Target, a lipoate-protein ligase from Thermoprotei (possibly a single domain of it): MIEVIKFYKEPKGKYVEIIAKADESCTIKEFLVNGDFFMIPPEAIDQLEDTLKGLRIVNVDELMDRVSKLLANTRVIGLGKNKLIELIRDVLSDIKSKCREHLK

Starting antibody Fv: VH: QVQLVESGGGVVQPGRSLRLSCASSGFTYRDRETHWVRQPPGKGLEWVAFIVLGGDLTYYSDSVKGRFTISRDNSKNTVYLQMNSLRAEDTALYYCARNYRARGGGSILLYWGQGTLVTVSS VL: EIVLTQSPSSLSASVQDRVTITCRASQVIEFQLAWFQQKPGKAPKLLIYAASQLQSGVPSRFRGSGSGTDFTLTISSLQPEDFATYYCQQNDDKPWTFGGGTKVDIK

Predicted structure:
């Protein structure tokens, strides 16, 4: 099981912490979005987690297109939306890199 | 059925050290931060410290900064509070509390242990 | 740090009374205010989060209201199990802080 944890903090204590786990086939088993920021509509954080869980990471850009579409109509309060998107990409890229090393 | 159990409290002399433990069970993905909150006998609640799930962020109240260290071992589902250079004013019931992500985000202290008593006296 | 001032520090009331407790913040907070109930020898219990959201399993006689710097916890019809100390707590900016508490005693 490959695990990646990424963290970002705004200066005033709002933070995001992403914990993701994948198997050796690069299938996302867990994707957790922790933090003390808010999303509107309120279900958006759960939808983000559910959208990525169970997906195989073949092309990070393809997964990030799904993320961007989900967040297009979402307000993120306390945290820059672009910072959240950037952090998600970093997580997926790190998982893919670790999966690729194992497959070699 | 999240449960939090604090341990490690006791009676110690000023200047001594103690380590508190907060063991948790029934963890869910929404149980993210762990906080220590203390309550001196007969007084109100005082926030002490917190640590995020991954351990990358810790924060301390000014009253304990430099003396207390919060840490975690996720393989044991346990958070620690190392308390050095203890003073009489650190005498309190020490609770651990875990946050819960509210629908739509935000952080709330939903789960609390029953506390462990620390008494600092000569 | 954000100072929370609760009022009153104590009150006496009878069963079925309407009880109002206030909490004033030293600066504007963005609805990140919680209310806790604590009975002697027990851990605090969350009642209200985000200023006005009722926690699951909490009776509907508890109501949180307010915005900006002024917040209120109201118990519409006090029950015997409601005699306790109540704390407000802000989670807008760290360090998080608690109000000084309001003790609600039986008259």
């Amino acid at each position: 099981m490959i695990e990646v944890i990424k963290f970002y903090k705004e200066p005033k204590g709002k933070y995001v912490e992403i914990i993701a786990k994948a198997d050796e086939s690069c299938t996302i088993k867990e994707f957790l979005v922790n933090g003390d920021f808010f999303m509107i509509p309120p279900e958006a954080i759960d939808q983000l987690e559910d959208t990525l869980k169970g997906l195989r990471i073949v092309n990070v850009d393809e997964l990030m297109d799904r993320v961007s579409k989900l967040l297009a109509n979402t307000r993120v309060i306390g945290l820059g939306k672009n910072k959240l998107i950037e952090l998600i990409r970093d997580v997926l890229s790190d998982i893919k890199s670790k999966c690729r090393e194992h497959l070699k | 059925q999240v449960q939090l159990v604090e341990s490690g409290g006791g009676v110690v002399q000023p200047g001594r050290s103690l380590r508190l433990s907060c063991a948790s069970s029934g963890f869910t993905y929404r149980d993210r931060e762990t906080h220590w909150v203390r309550q001196p006998p007969g007084k109100g609640l005082e926030w002490v410290a917190f640590i995020v799930l991954g351990g990358d962020l810790t924060y301390y109240s000014d009253s304990v900064k430099g003396r207390f260290t919060i840490s975690r071992d996720n393989s044991k589902n346990t958070v620690y509070l190392q308390m050095n250079s203890l003073r009489a004013e650190d005498t309190a019931l020490y609770y651990c509390a875990r946050n819960y992500r509210a629908r739509g985000g935000g952080s709330i202290l939903l789960y609390w242990g029953q506390g462990t008593l620390v008494t600092v006296s000569s | 740090e954000i100072v929370l001032t609760q009022s009153p520090s104590s009150l006496s009331a009878s069963v079925q009374d309407r009880v109002t407790i206030t909490c004033r913040a030293s600066q504007v907070i963005e609805f990140q205010l919680a209310w806790f109930q604590q009975k002697p020898g027990k851990a605090p219990k969350l009642l209200i989060y985000a200023a006005s959201q009722l926690q699951s399993g909490v009776p509907s006689r508890f109501r949180g209201s307010g915005s900006g710097t002024d917040f209120t916890l109201t118990i519409s019809s006090l029950q015997p199990e409601d005699f306790a100390t109540y704390y407000c707590q802000q989670n807008d900016d760290k360090p998080w802080t608690f109000g000084g508490g309001t003790k609600v005693d039986i008259k």

The site was a face of the target's strands carrying F7, Y15, E17, I19 and L32, a loop at G35 to F37 followed by F38, and a helix bearing the acidic E43, D46 and E49. Numbering runs sequentially along each chain, with no antibody scheme. All structures and binding outcomes here were predicted by a model, not measured.

The first trial was heavy-chain Y29H, in CDR-H1, where the tyrosine lay against target E30 and L32. The binder was predicted to match the starting design. Histidine made no lasting contact, so the tyrosine seemed to contribute little in this pose. The start was retained.

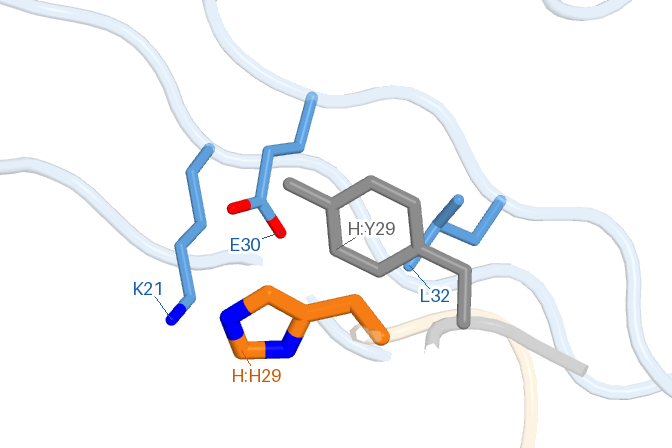
Heavy-chain Y29H near target K21, E30 and L32, with the old side chain gray, the new one orange and target residues blue. Here and below, any dashes link polar atoms that lie close in one sampled model; the text follows the consensus of the predictions, so the two can differ.

Next came heavy-chain V52A+R101M. The valine, in CDR-H2, touched target Y15 and E17. The arginine, in CDR-H3, formed salt bridges with target D46 and E49, rested on I45 and hydrogen-bonded to the V33 backbone. The modelled interaction was weaker than the start's. Alanine kept only Y15, and methionine merely grazed D46. Lost charge pairing was a likely cause, though the substitutions were not separated.

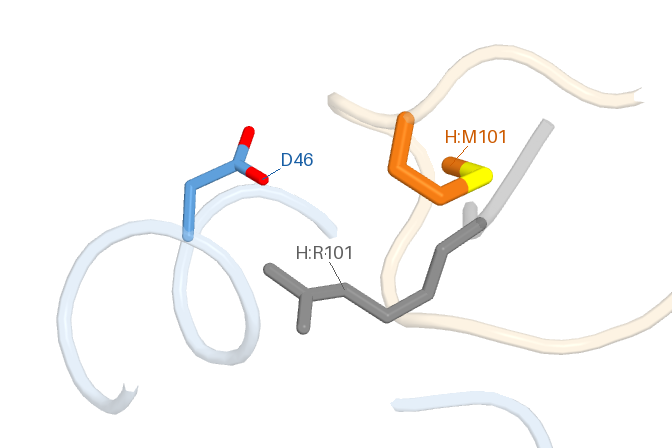
Heavy-chain R101M near target D46, with the old binder laid onto the new pose.

Heavy-chain G105F+light-chain Q32W replaced a glycine that brushed target F37, F38 and I45 and a CDR-L1 glutamine that sat on F38. Predicted affinity was neither raised nor lowered. Phenylalanine met target F37 and F38, and tryptophan spread over K14, D36, F38 and G78. Heavy-chain R101 and G104 lost hydrogen bonds to the target backbone, which may have cancelled the extra packing.

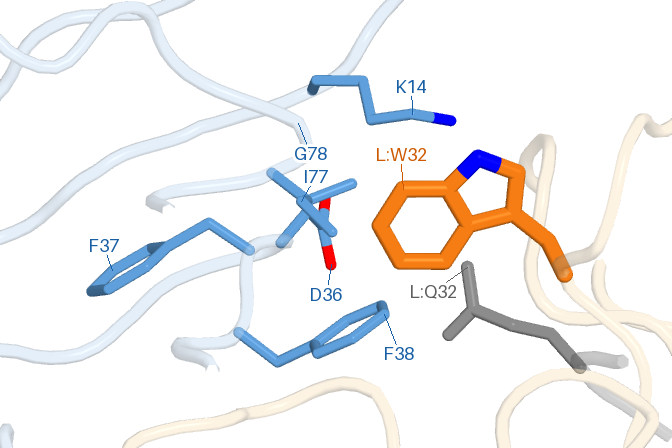
Light-chain Q32W among target K14, D36, F37, F38, I77 and G78.

Heavy-chain V52I lengthened the side chain lying on target Y15 and E17. This binder was predicted to outbind the start and became the best design so far. Isoleucine kept those contacts and reached target F7, while heavy-chain F50 and L53 picked up Y15 and I5. Closer nonpolar packing on the strands may have helped in this background.

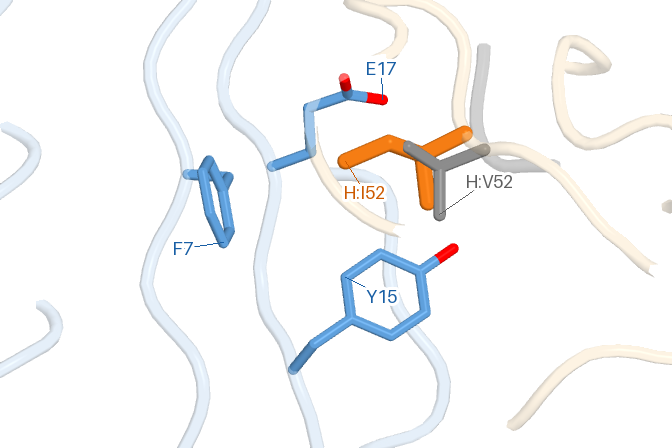
Heavy-chain V52I against target F7, Y15 and E17.

Heavy-chain I52L moved the branch point of the residue now touching target F7, Y15 and E17. The computed interaction matched that of the best design so far. Leucine held F7 and Y15, and heavy-chain R32 paired with target E17 as heavy-chain L53 let go. Exact shape seemed to matter little, and isoleucine stayed.

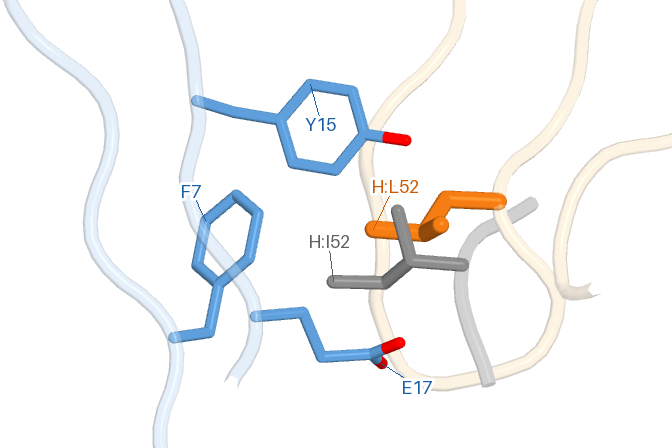
Heavy-chain I52L against target F7, Y15 and E17.

Heavy-chain R101S shortened the residue bridging target D46 and E49. Relative to the best design so far, predicted affinity was lowered. Serine hydrogen-bonded to D46, and heavy-chain R32 took over E49, evidently without making up the loss. Together with the methionine variant, this suggested that the acidic helix favors a long, positive side chain here.

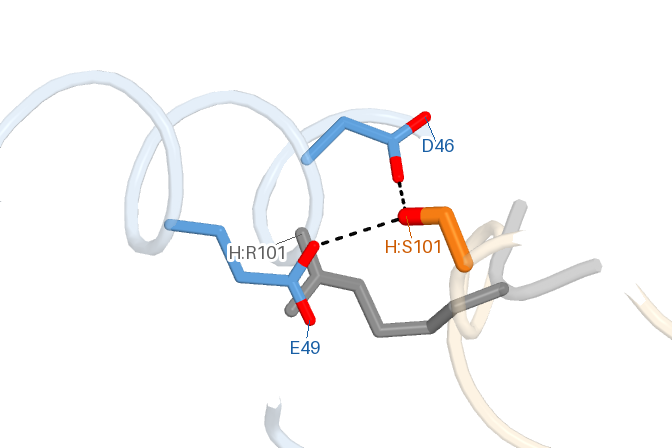
Heavy-chain R101S near target D46 and E49, with the old binder laid onto the new pose.

Light-chain Q32M changed the glutamine on target F38. The binder was predicted to outbind the best design so far and replaced it. Methionine settled against target F37 and I77, a greasy patch that plausibly prefers an aliphatic side chain to an amide. The heavy chain also adjusted, its Y29 hydrogen-bonding to target E30 and its R32 pairing with E17, so the gain need not have been local.

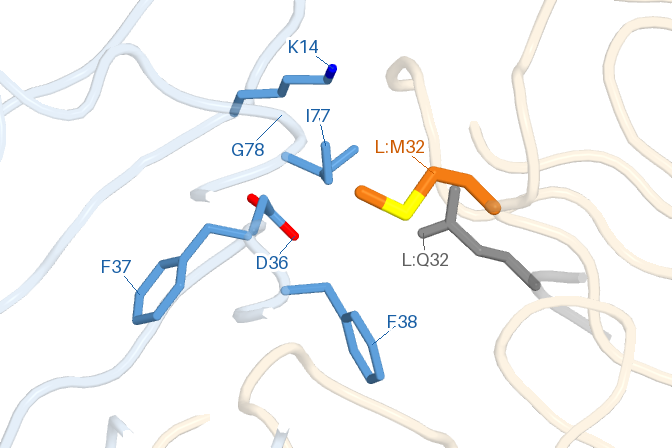
Light-chain Q32M among target K14, D36, F37, F38, I77 and G78.

Light-chain F31Y added a hydroxyl to the ring lying on target F38, I40 and I77. The modelled interaction was about as strong as that of the best design so far. Tyrosine kept only I77, and its hydroxyl found no evident partner. It was not adopted in this trial.

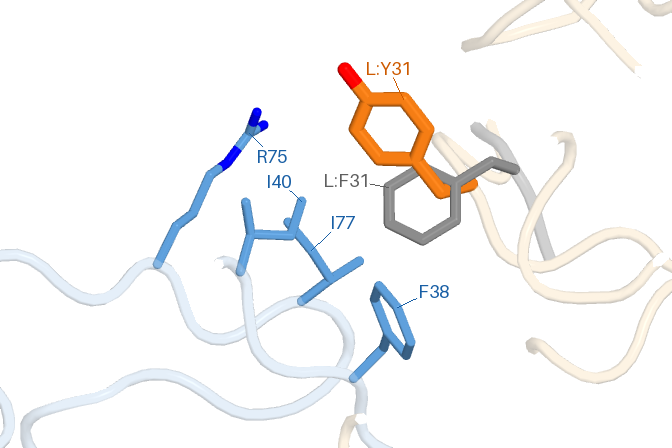
Light-chain F31Y near target F38, I40, R75 and I77.

Heavy-chain G54L put a side chain on a CDR-H2 glycine that skimmed target E17. Predicted affinity fell below that of the best design so far. Leucine reached target I5, but heavy-chain I52 lost E17. The loop may need glycine's small size or backbone freedom more than an added contact.

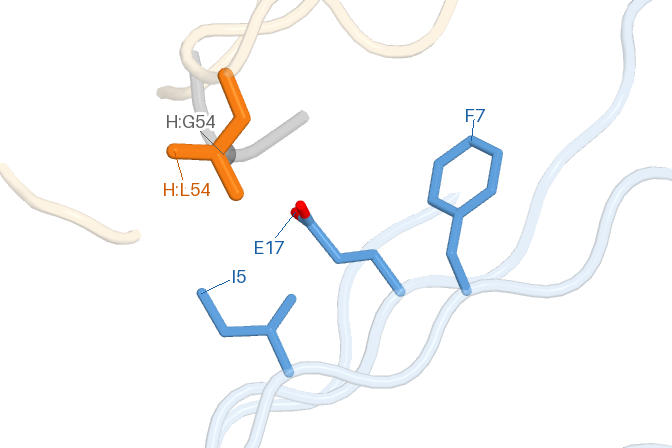
Heavy-chain G54L near target I5, F7 and E17.

Light-chain M32I swapped out the methionine on target F37 and I77. The binder was predicted to match the best design so far. Isoleucine had no persistent contact, while light-chain F31 picked up target D36 and F37. Methionine stayed, but its earlier benefit may have owed more to removing glutamine than to its own packing.

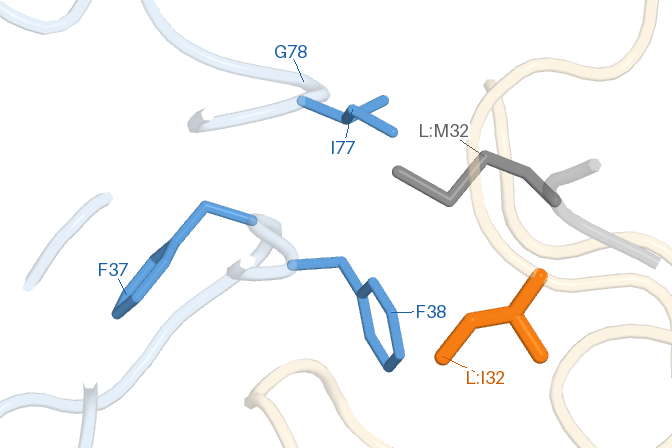
Light-chain M32I near target F37, F38, I77 and G78.

In heavy-chain R30V+G106E, the arginine had lain on target L32 and paired with E49, and the glycine had hydrogen-bonded to F37, backbone to backbone. The computed interaction was far weaker than that of the best design so far. Neither new residue held the target, and the pose shifted. Losing the salt bridge or crowding the backbone contact could each have been responsible.

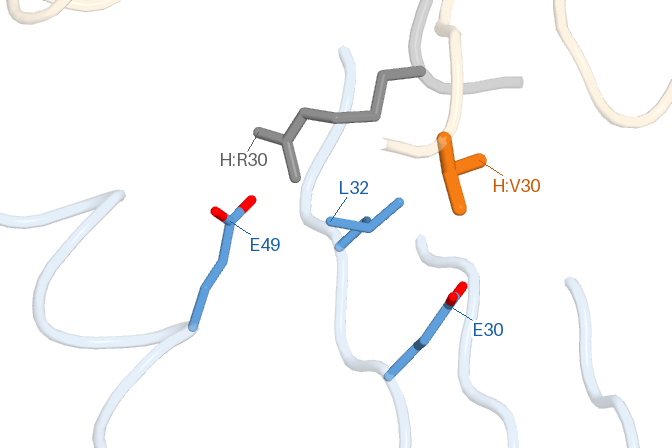
Heavy-chain R30V near target E30, L32 and E49.

Then came heavy-chain Y29F+G104D. By now the tyrosine touched target I19, K21, E30 and L32 and hydrogen-bonded to E30, while the glycine made backbone hydrogen bonds with M39 and P42. Predicted affinity dropped far below the best design so far. Phenylalanine lost its hold, and aspartate lay on target F38 and P42 without the backbone bonds. Both the missing hydroxyl and an acid near the acidic helix were plausible causes.

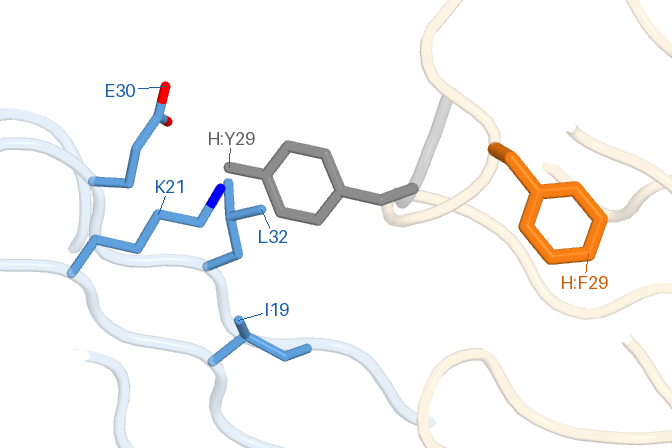
Heavy-chain Y29F near target I19, K21, E30 and L32.

Heavy-chain Y29S+R103K altered the same tyrosine and an arginine that rested on target P42 and paired with E43. The binder was predicted to underperform the best design so far. Serine kept only target L32, lysine made no stable contact despite its charge, and the pose moved. The cost could not be assigned to either substitution.

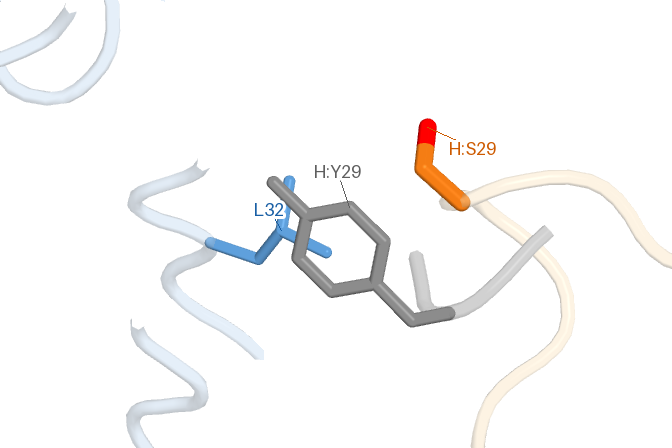
Heavy-chain Y29S near target L32, with the old binder laid onto the new pose.

Heavy-chain R30D reversed the charge of the residue on target L32 and E49. The modelled interaction was weaker than that of the best design so far. Aspartate only brushed target L32 and N34, and heavy-chain Y29 and R32 lost their bonds to E30 and E17. As with valine, the E49 salt bridge was gone, which pointed to a preference for positive charge here.

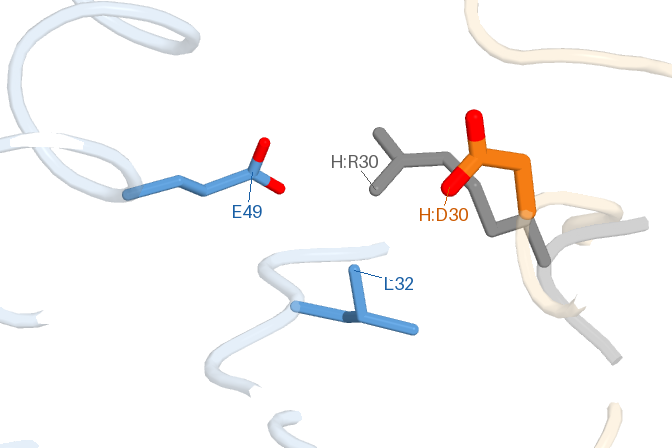
Heavy-chain R30D near target L32 and E49.

Heavy-chain Y29S+light-chain E30D combined removal of that tyrosine ring with shortening of a glutamate that grazed target I77. Predicted affinity was far lower than for the best design so far. Serine scarcely reached target E30 and L32, and aspartate held nothing. The tyrosine, dispensable at the start, had probably become important as its contacts grew, though it was never changed alone in this background.

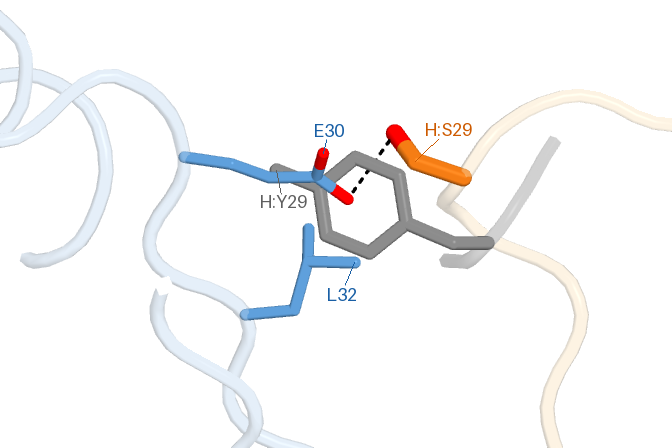
Heavy-chain Y29S near target E30 and L32.

Heavy-chain G55Q+I108V changed two residues with no regular target contact. The binder was predicted to outbind the best design so far, and both substitutions were kept. Glutamine lay on target F7 and hydrogen-bonded to E17, and heavy-chain D56 gained a backbone hydrogen bond to target K9. Valine remained out of contact, making glutamine the likelier contributor, although neither was tested alone.

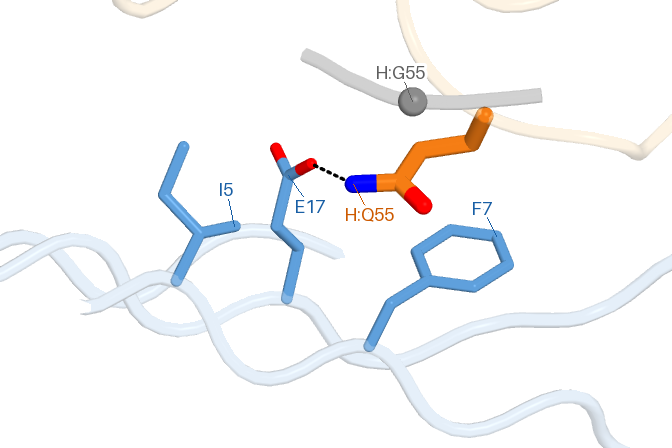
Heavy-chain G55Q near target I5, F7 and E17.

Heavy-chain D31S+light-chain F31Y replaced an aspartate with no lasting contact and the phenylalanine then on target I40 and I77. The computed interaction was stronger than that of the best design so far, and the pair was carried forward. Serine stayed off the target and tyrosine kept the same partners, so their contacts did not explain the gain. Shedding a negative charge near an acidic surface may have helped, as heavy-chain Y29 and R101 newly engaged target N34.

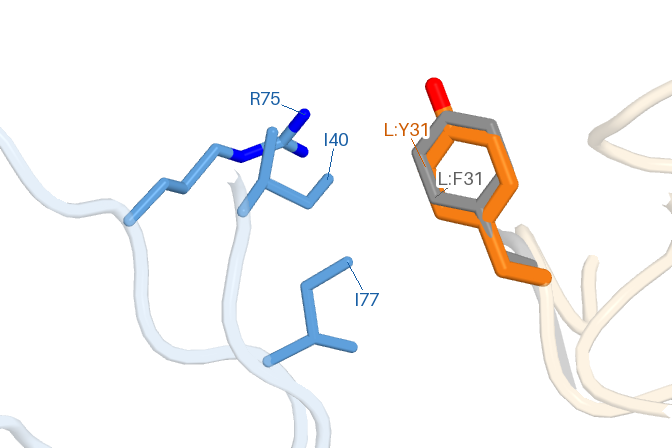
Light-chain F31Y near target I40, R75 and I77.

Heavy-chain I52V restored the original residue where isoleucine touched target F7 and Y15. Predicted affinity was neither raised nor lowered against the best design so far. Valine kept only Y15, perhaps at no cost because heavy-chain Q55 now also covered F7. Isoleucine was retained.

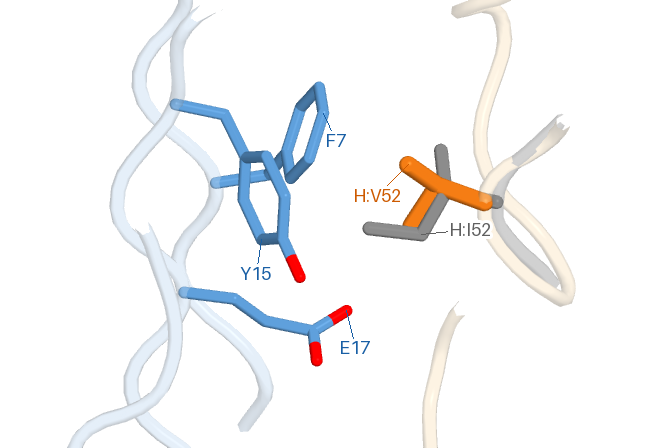
Heavy-chain I52V against target F7, Y15 and E17.

The best design overall carried heavy-chain D31S+V52I+G55Q+I108V and light-chain F31Y+Q32M. It was predicted to bind far better than the start, with a confidently modelled interface.

Final design: VH: QVQLVESGGGVVQPGRSLRLSCASSGFTYRSRETHWVRQPPGKGLEWVAFIILGQDLTYYSDSVKGRFTISRDNSKNTVYLQMNSLRAEDTALYYCARNYRARGGGSVLLYWGQGTLVTVSS VL: EIVLTQSPSSLSASVQDRVTITCRASQVIEYMLAWFQQKPGKAPKLLIYAASQLQSGVPSRFRGSGSGTDFTLTISSLQPEDFATYYCQQNDDKPWTFGGGTKVDIK

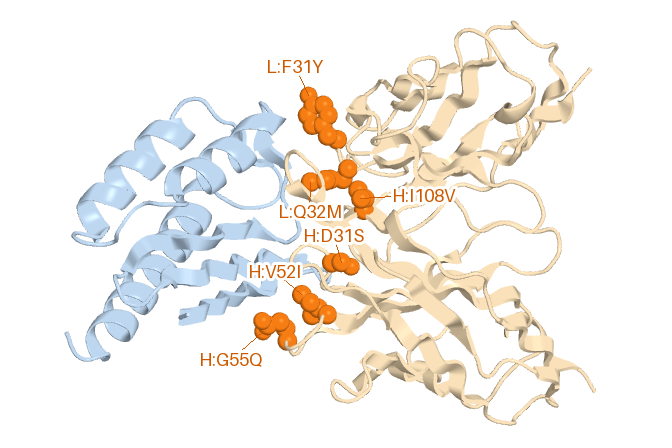
The final complex, with the target pale blue, the binder pale orange and side chains differing from the start as orange spheres.

Against this target, the predictions favored positive charge facing the acidic helix. Single substitutions supported arginine at heavy-chain 101, pairing with target D46 and E49, and at heavy-chain 30, pairing with E49. Heavy-chain R103 on target E43 and the backbone-bonding heavy-chain G104 and G106 also looked worth keeping, though each was changed only in a pair.

On the strands, they favored a medium aliphatic residue at heavy-chain 52 over target Y15, glutamine at heavy-chain 55 between F7 and E17, and tyrosine at heavy-chain 29, which ended on I19 and K21 with hydrogen bonds to E3 and K21. The nonpolar patch of target F37, F38, I40 and I77 suited an aromatic ring at light-chain 31 and methionine or isoleucine at light-chain 32.

The predictions argued against removing the helix-facing arginines, putting leucine at heavy-chain 54 and, less certainly, placing acids at heavy-chain 31, 104 or 106. Added bulk was no guarantee of a predicted gain, particularly where existing backbone hydrogen bonds were lost.